The starting design is a 69-residue minibinder that lays its first helix across the target, a nucleotidyltransferase domain-containing protein from Chloroflexota.

Target sequence: MSVRIWKADRQRIQSGLARWLKEIIEPAREVREVWLFGSYARGEEWPGSDVDLLLIVREAEGRFEDRALRYIPLRSDLPLEIFVYTEEEARALSGQPGSLVWIAFREGQCLWRREEDPGSGE

Starting binder sequence: SAQKRESYLHELTKLLNMVAQKLRQGVSVADVRAAFEAKARRIAGSNPNFTYDAAVDESFEYVRRLVLQ

Modelled complex:
Amino acid sequence: MSVRIWKADRQRIQSGLARWLKEIIEPAREVREVWLFGSYARGEEWPGSDVDLLLIVREAEGRFEDRALRYIPLRSDLPLEIFVYTEEEARALSGQPGSLVWIAFREGQCLWRREEDPGSGE
Amino acid sequence: SAQKRESYLHELTKLLNMVAQKLRQGVSVADVRAAFEAKARRIAGSNPNFTYDAAVDESFEYVRRLVLQ
Repeated sequence: MSVRIWKADRQRIQSGLARWLKEIIEPAREVREVWLFGSYARGEEWPGSDVDLLLIVREAEGRFEDRALRYIPLRSDLPLEIFVYTEEEARALSGQPGSLVWIAFREGQCLWRREEDPGSGE
Repeated sequence: SAQKRESYLHELTKLLNMVAQKLRQGVSVADVRAAFEAKARRIAGSNPNFTYDAAVDESFEYVRRLVLQ
């Protein structure tokens, strides 16, 4: 699909993601990477498509299905679908074809990565 | 199997994402509950790895308490 009729909606989604990254993700120090995948990453989205996001965190507590709750923005109309994996899980799953991690790393886009402090390499 | 459990968890994650988003948007608990039930039943009808049972209901209540506490 190369039609430009959805361009304004994509700009709204991009602006909303930028706010979400700044307000929710950046303060959440455990988050290392954010990946966009699914239809938005492939440019195949329609108006109303979910925005599929995969977060890689240093550590996570609780059940897998509950991990995303702390990252869902307050009073947002963005159709986010958030999945949260630890760095250890992501390493294990990145070599497994068909896993969400494998899909995100091959077909997705890294939207955000936490910068490391200079001189912290020791 | 691990694949069946992963499929179940992904569906439940999507449902709970929706519940949290609607509650934070100020949609009433009753309306969110109705939307949750309708979607969960549709998923159960189309995905053999997902069953709408007491554990799914308990997950709704857990999310409601966390979001509205």

Binder helix 1 runs from the target's aromatic F64, F83 and Y85, past the strand backbone at L80 and I82, to the loop around I72 and S76. Helix 3 meets target R63, D66 and L69. All structures and effects here are computed rather than measured, and come from comparing modelled interfaces. Each design is judged against the baseline, the best design so far.

What does L12Y do, putting an aromatic ring in place of a helix 1 leucine that rests against target E65?

Prediction: Binding is predicted to be greatly impaired. The binder can no longer be placed reliably, so there are no contacts to explain the loss. L12 stays.

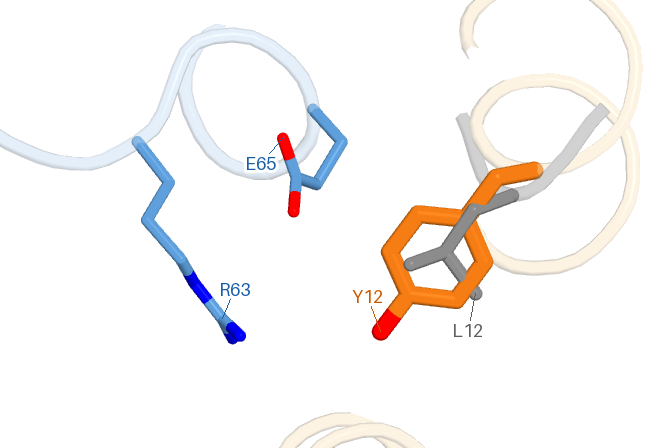
L12Y beside target R63 and E65, with the old side chain gray, the new one orange and target residues blue. Dashes in these pictures mark polar contacts in a single prediction; the text counts only contacts that most of the models share.

How does N17D fare? This helix 1 asparagine touches target I72 and hydrogen-bonds to the backbone of I82.

Prediction: Predicted binding is sharply reduced, and the binder's placement becomes uncertain. Aspartate cannot donate a hydrogen bond as asparagine does, which may make it a poor partner for the target backbone. N17 is kept.

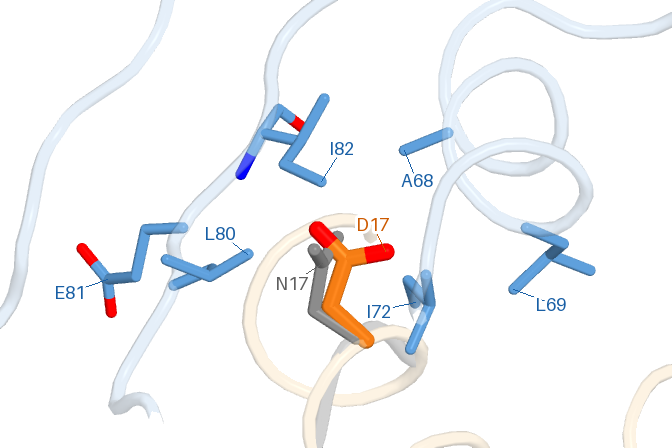
N17D, overlaid on the baseline pose, with target A68, L69, I72, L80, E81 and I82.

What about R24L? Late in helix 1, the arginine lies against target I72 and L74 and hydrogen-bonds to the backbone of L69 and I72.

Prediction: The mutation is predicted to be harmless. Leucine loses the hydrogen bonds but still touches target I72 and L74, suggesting that nonpolar contact is enough here. With no gain, the baseline stands.

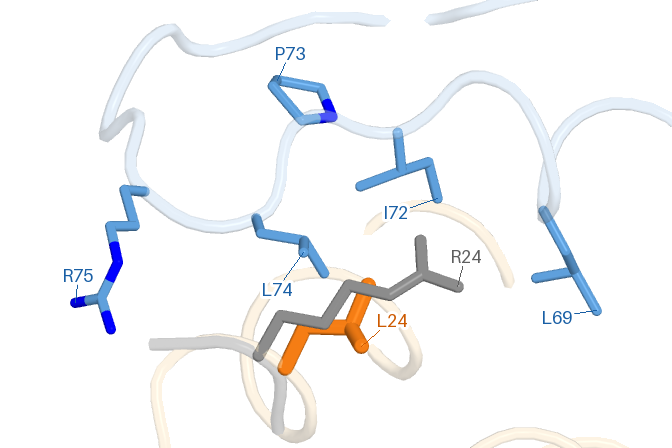
R24L with target L69, I72, P73, L74 and R75.

What happens with L9Y, at a helix 1 leucine that only grazes target F64 and E65?

Prediction: Tyrosine is predicted to impair binding. It makes fuller contact with target E65, so the contacts leave the loss unexplained. L9 remains.

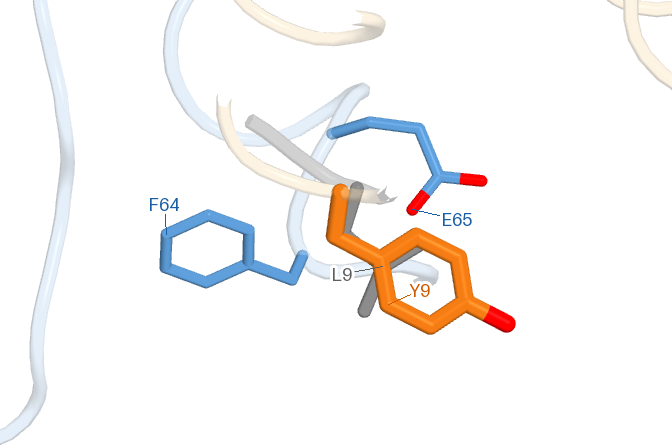
L9Y next to target F64 and E65.

How does the interface respond to K14H, where the helix 1 lysine stretches over target strand residues E81 and F83?

Prediction: This mutation is predicted to be very harmful, and no reliable binding arrangement emerges. Histidine is shorter and mostly neutral, so it may lack the reach and charge that suit a glutamate beside an aromatic ring. K14 stays.

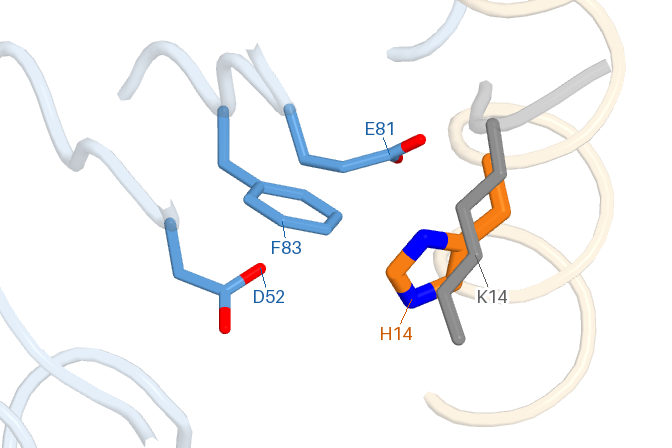
K14H with target D52, E81 and F83.

What does Q21R change? The helix 1 glutamine contacts target I72 and hydrogen-bonds to the backbone of L80.

Prediction: Predicted binding is improved. Arginine keeps the bond to target L80 and leans on P79 instead of I72, while binder Q25 settles against target S76. The longer side chain probably fits this loop better. Q21R joins the baseline.

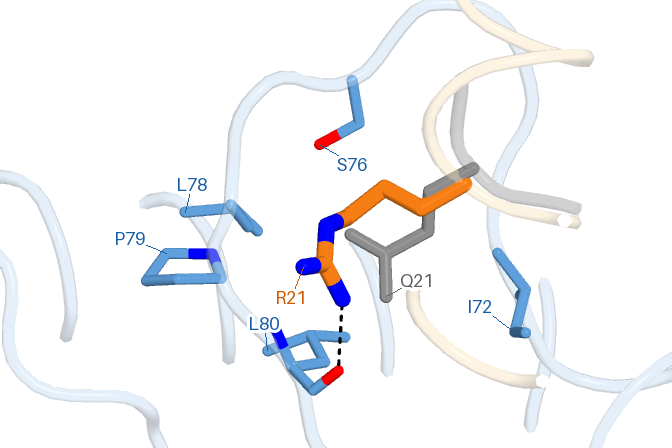
Q21R among target I72, S76, L78, P79 and L80.

And Q25R, one helical turn along, where glutamine touches target S76 and hydrogen-bonds to its backbone?

Prediction: This arginine is predicted to impair binding. It lies against target D77 without forming a salt bridge, which probably fails to repay the lost bond to S76. Q25 is retained.

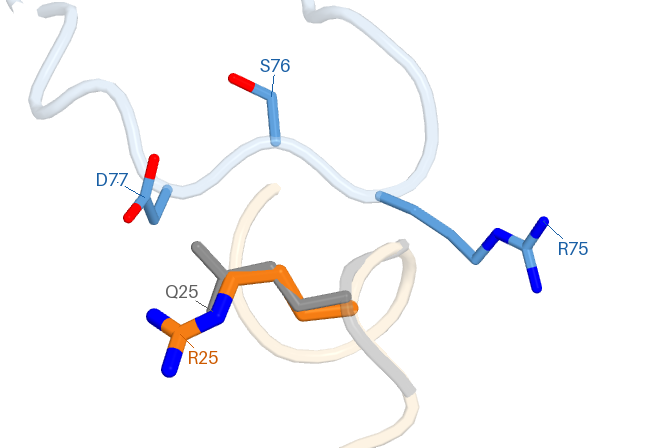
Q25R beside target R75, S76 and D77.

What comes of T13I, at a helix 1 threonine sitting against target E65 and F83?

Prediction: Predicted binding is greatly reduced. Isoleucine keeps both contacts and adds target F64, which gains contact with binder L9 but loses it with binder H10. The larger side chain may crowd this patch. T13 stays.

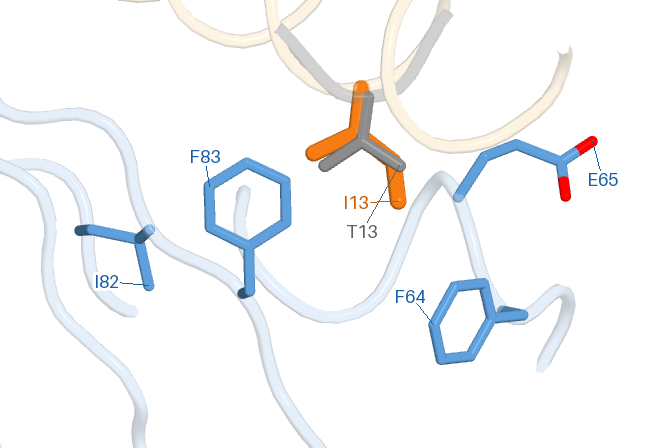
T13I with target F64, E65, I82 and F83.

How does L12H fare, replacing the leucine against target E65 with a polar ring?

Prediction: The mutation is predicted to be harmful, even though histidine touches and hydrogen-bonds to target E65, and binder L9 gains contact with target F64. Taken with L12Y, this suggests that rigid rings fit here less well than leucine, which is kept.

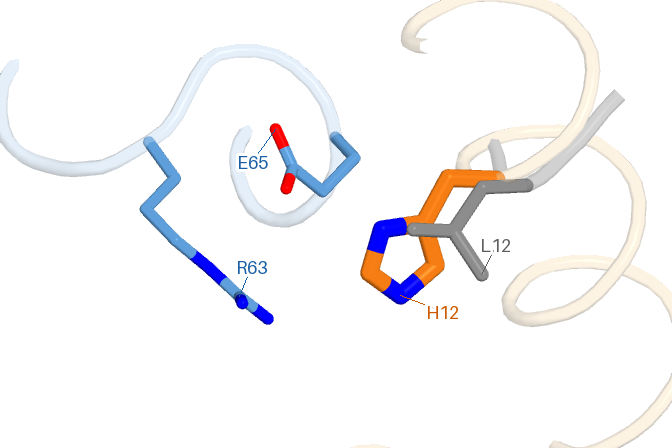
L12H near target R63 and E65.

Over on helix 3, what does Y62R do to a position where tyrosine rests on target D66?

Prediction: Arginine is predicted to improve binding greatly. It forms salt bridges with target E65 and D66 and lies against R63. Pairing with the acidic side chains apparently outweighs any repulsion from that positive neighbour. The baseline becomes Q21R/Y62R.

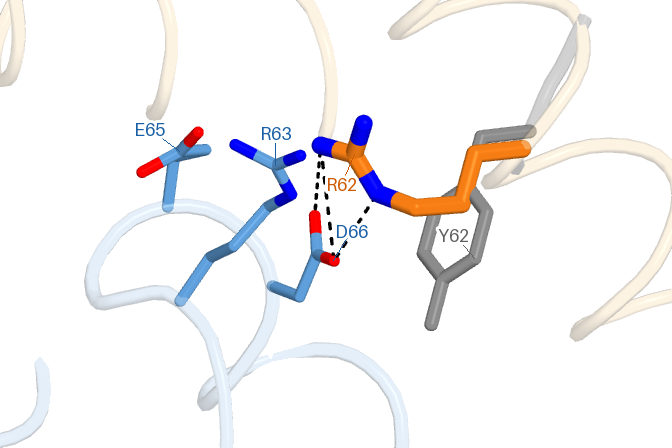
Y62R with target R63, E65 and D66.

What about L16R, at a helix 1 leucine that also contacts target E65?

Prediction: Predicted binding is much reduced. The arginine still touches target E65, hydrogen-bonds to its backbone and forms a salt bridge with D66. However, binder R62 loses its bridge to E65, binder T13 loses contact with that glutamate, and a backbone hydrogen bond between binder R24 and target R75 disappears. R16 and R62 may be competing for one acidic patch. L16 stays.

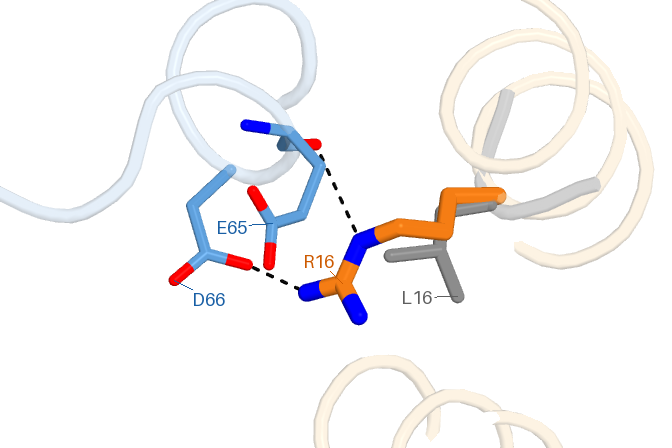
L16R beside target E65 and D66.

What follows from H10V? This helix 1 histidine touches target F64, F83 and L100 and hydrogen-bonds to Y85.

Prediction: Predicted binding is essentially unchanged. Valine holds on to target F83 and L100, while binder N17 loses contact with target I72 and binder R24 loses its backbone bond to target R75. Binder E6 may compensate, as it now touches target S99 and hydrogen-bonds to Y85 and the L100 backbone. The baseline keeps H10.

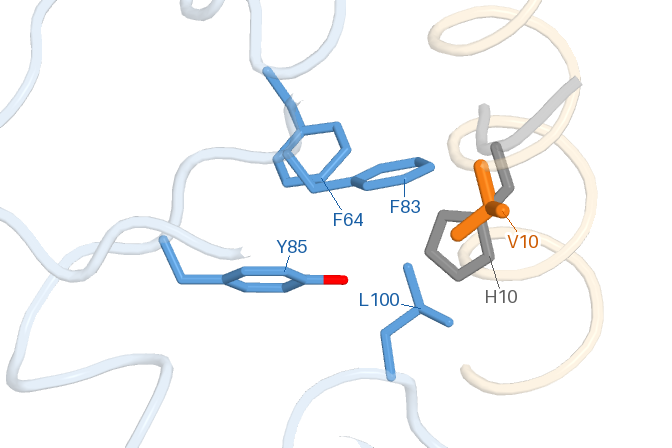
H10V among target F64, F83, Y85 and L100.

How about H10N, which offers a small polar side chain to the same aromatic and leucine neighbours?

Prediction: This too is predicted to be harmless. Asparagine retains only target F83, and binder T13 slips off target E65. Binder E6 again engages target Y85, S99 and L100, supporting the idea that it can cover for histidine. The mutation is not carried forward.

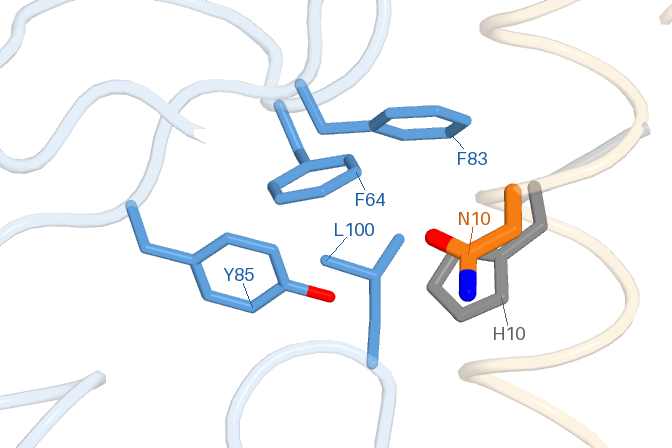
H10N with target F64, F83, Y85 and L100.

What is the effect of R62N, where the helix 3 arginine lies along target R63 and pairs with E65 and D66?

Prediction: Asparagine is predicted to impair binding severely. It only brushes target D66, and the missing salt bridges are the likely cause. Binder R21 also loses target P79, and binder R24 its backbone bond to target R75. New contacts from binder L9 and S59, to target F64 and R63 respectively, do not appear to compensate. R62 stays.

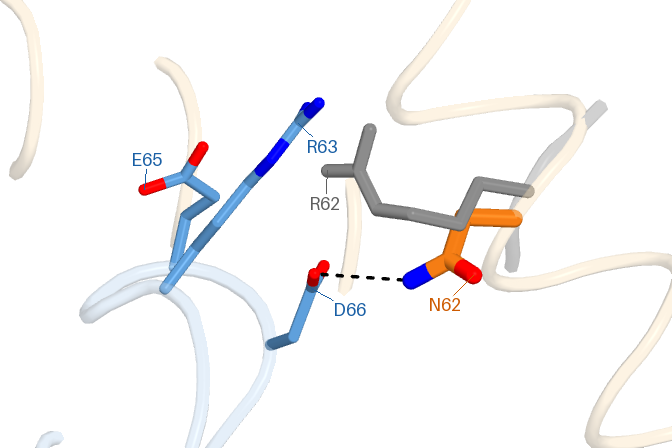
R62N near target R63, E65 and D66.

What does E6D do, shortening a helix 1 glutamate that in the baseline only skims target Y85, S99 and L100?

Prediction: Predicted binding is about the same. Aspartate makes no consistent target contact, suggesting that this position contributes little while binder H10 is present. E6 remains.

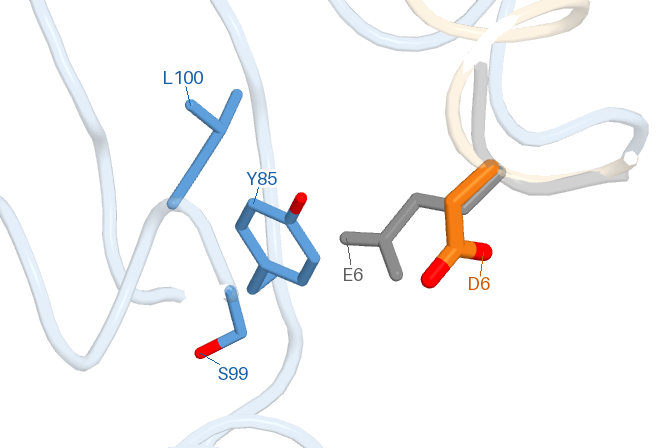
E6D with target Y85, S99 and L100.

How does T13V fare, swapping the threonine against target E65 and F83 for a nonpolar residue of similar shape?

Prediction: Valine is predicted to be harmless, and the baseline stands. Like isoleucine, it touches target F64, E65 and F83 and brings binder L9 against F64, but here binder H10 keeps its contacts. Size therefore seems to matter more than threonine's hydroxyl group.

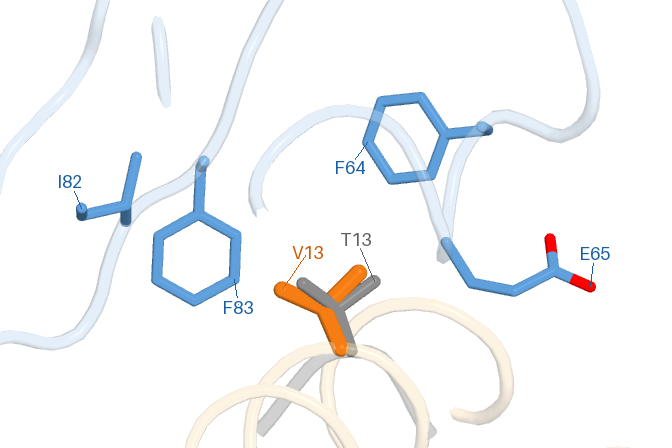
T13V among target F64, E65, I82 and F83.

The best design overall is Q21R/Y62R, which has a confidently modelled interface and is predicted to bind far better than the starting design.

Its sequence: SAQKRESYLHELTKLLNMVARKLRQGVSVADVRAAFEAKARRIAGSNPNFTYDAAVDESFERVRRLVLQ

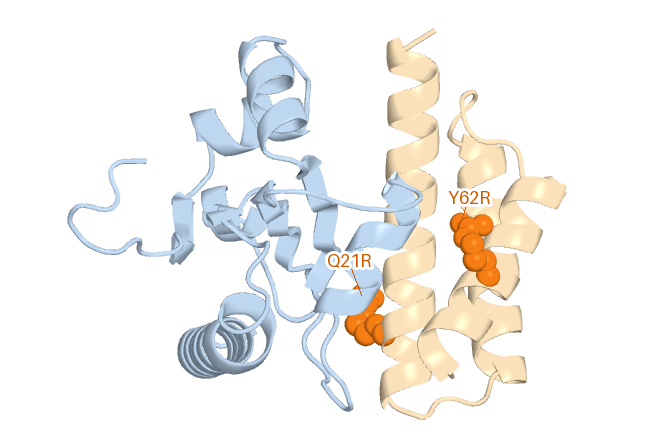
The whole final complex, with the target pale blue, the binder pale orange and the side chains of Q21R/Y62R as orange spheres.

So what does this target want? The predictions favor a long, positive side chain at binder position 62, where arginine pairs with target E65 and D66 and far outperforms tyrosine or asparagine. They also favor arginine at 21, reaching target P79 and the L80 backbone. Placement matters, since arginine at binder position 16 or 25 reduces predicted binding despite acidic neighbours.

Along helix 1, the predictions favor leucines at 12 and 16 against target E65, a small branched threonine or valine at 13, and lysine at 14 over target E81 and F83. Binder N17 and Q25 supply neutral amides that hydrogen-bond to the target backbone. Binder positions 6, 10 and 24 tolerate the single mutations tried. The changes to avoid are tyrosine at 9, rings at 12 or 14, extra bulk at 13 and aspartate at 17, along with any new charge that takes a partner away from binder R62.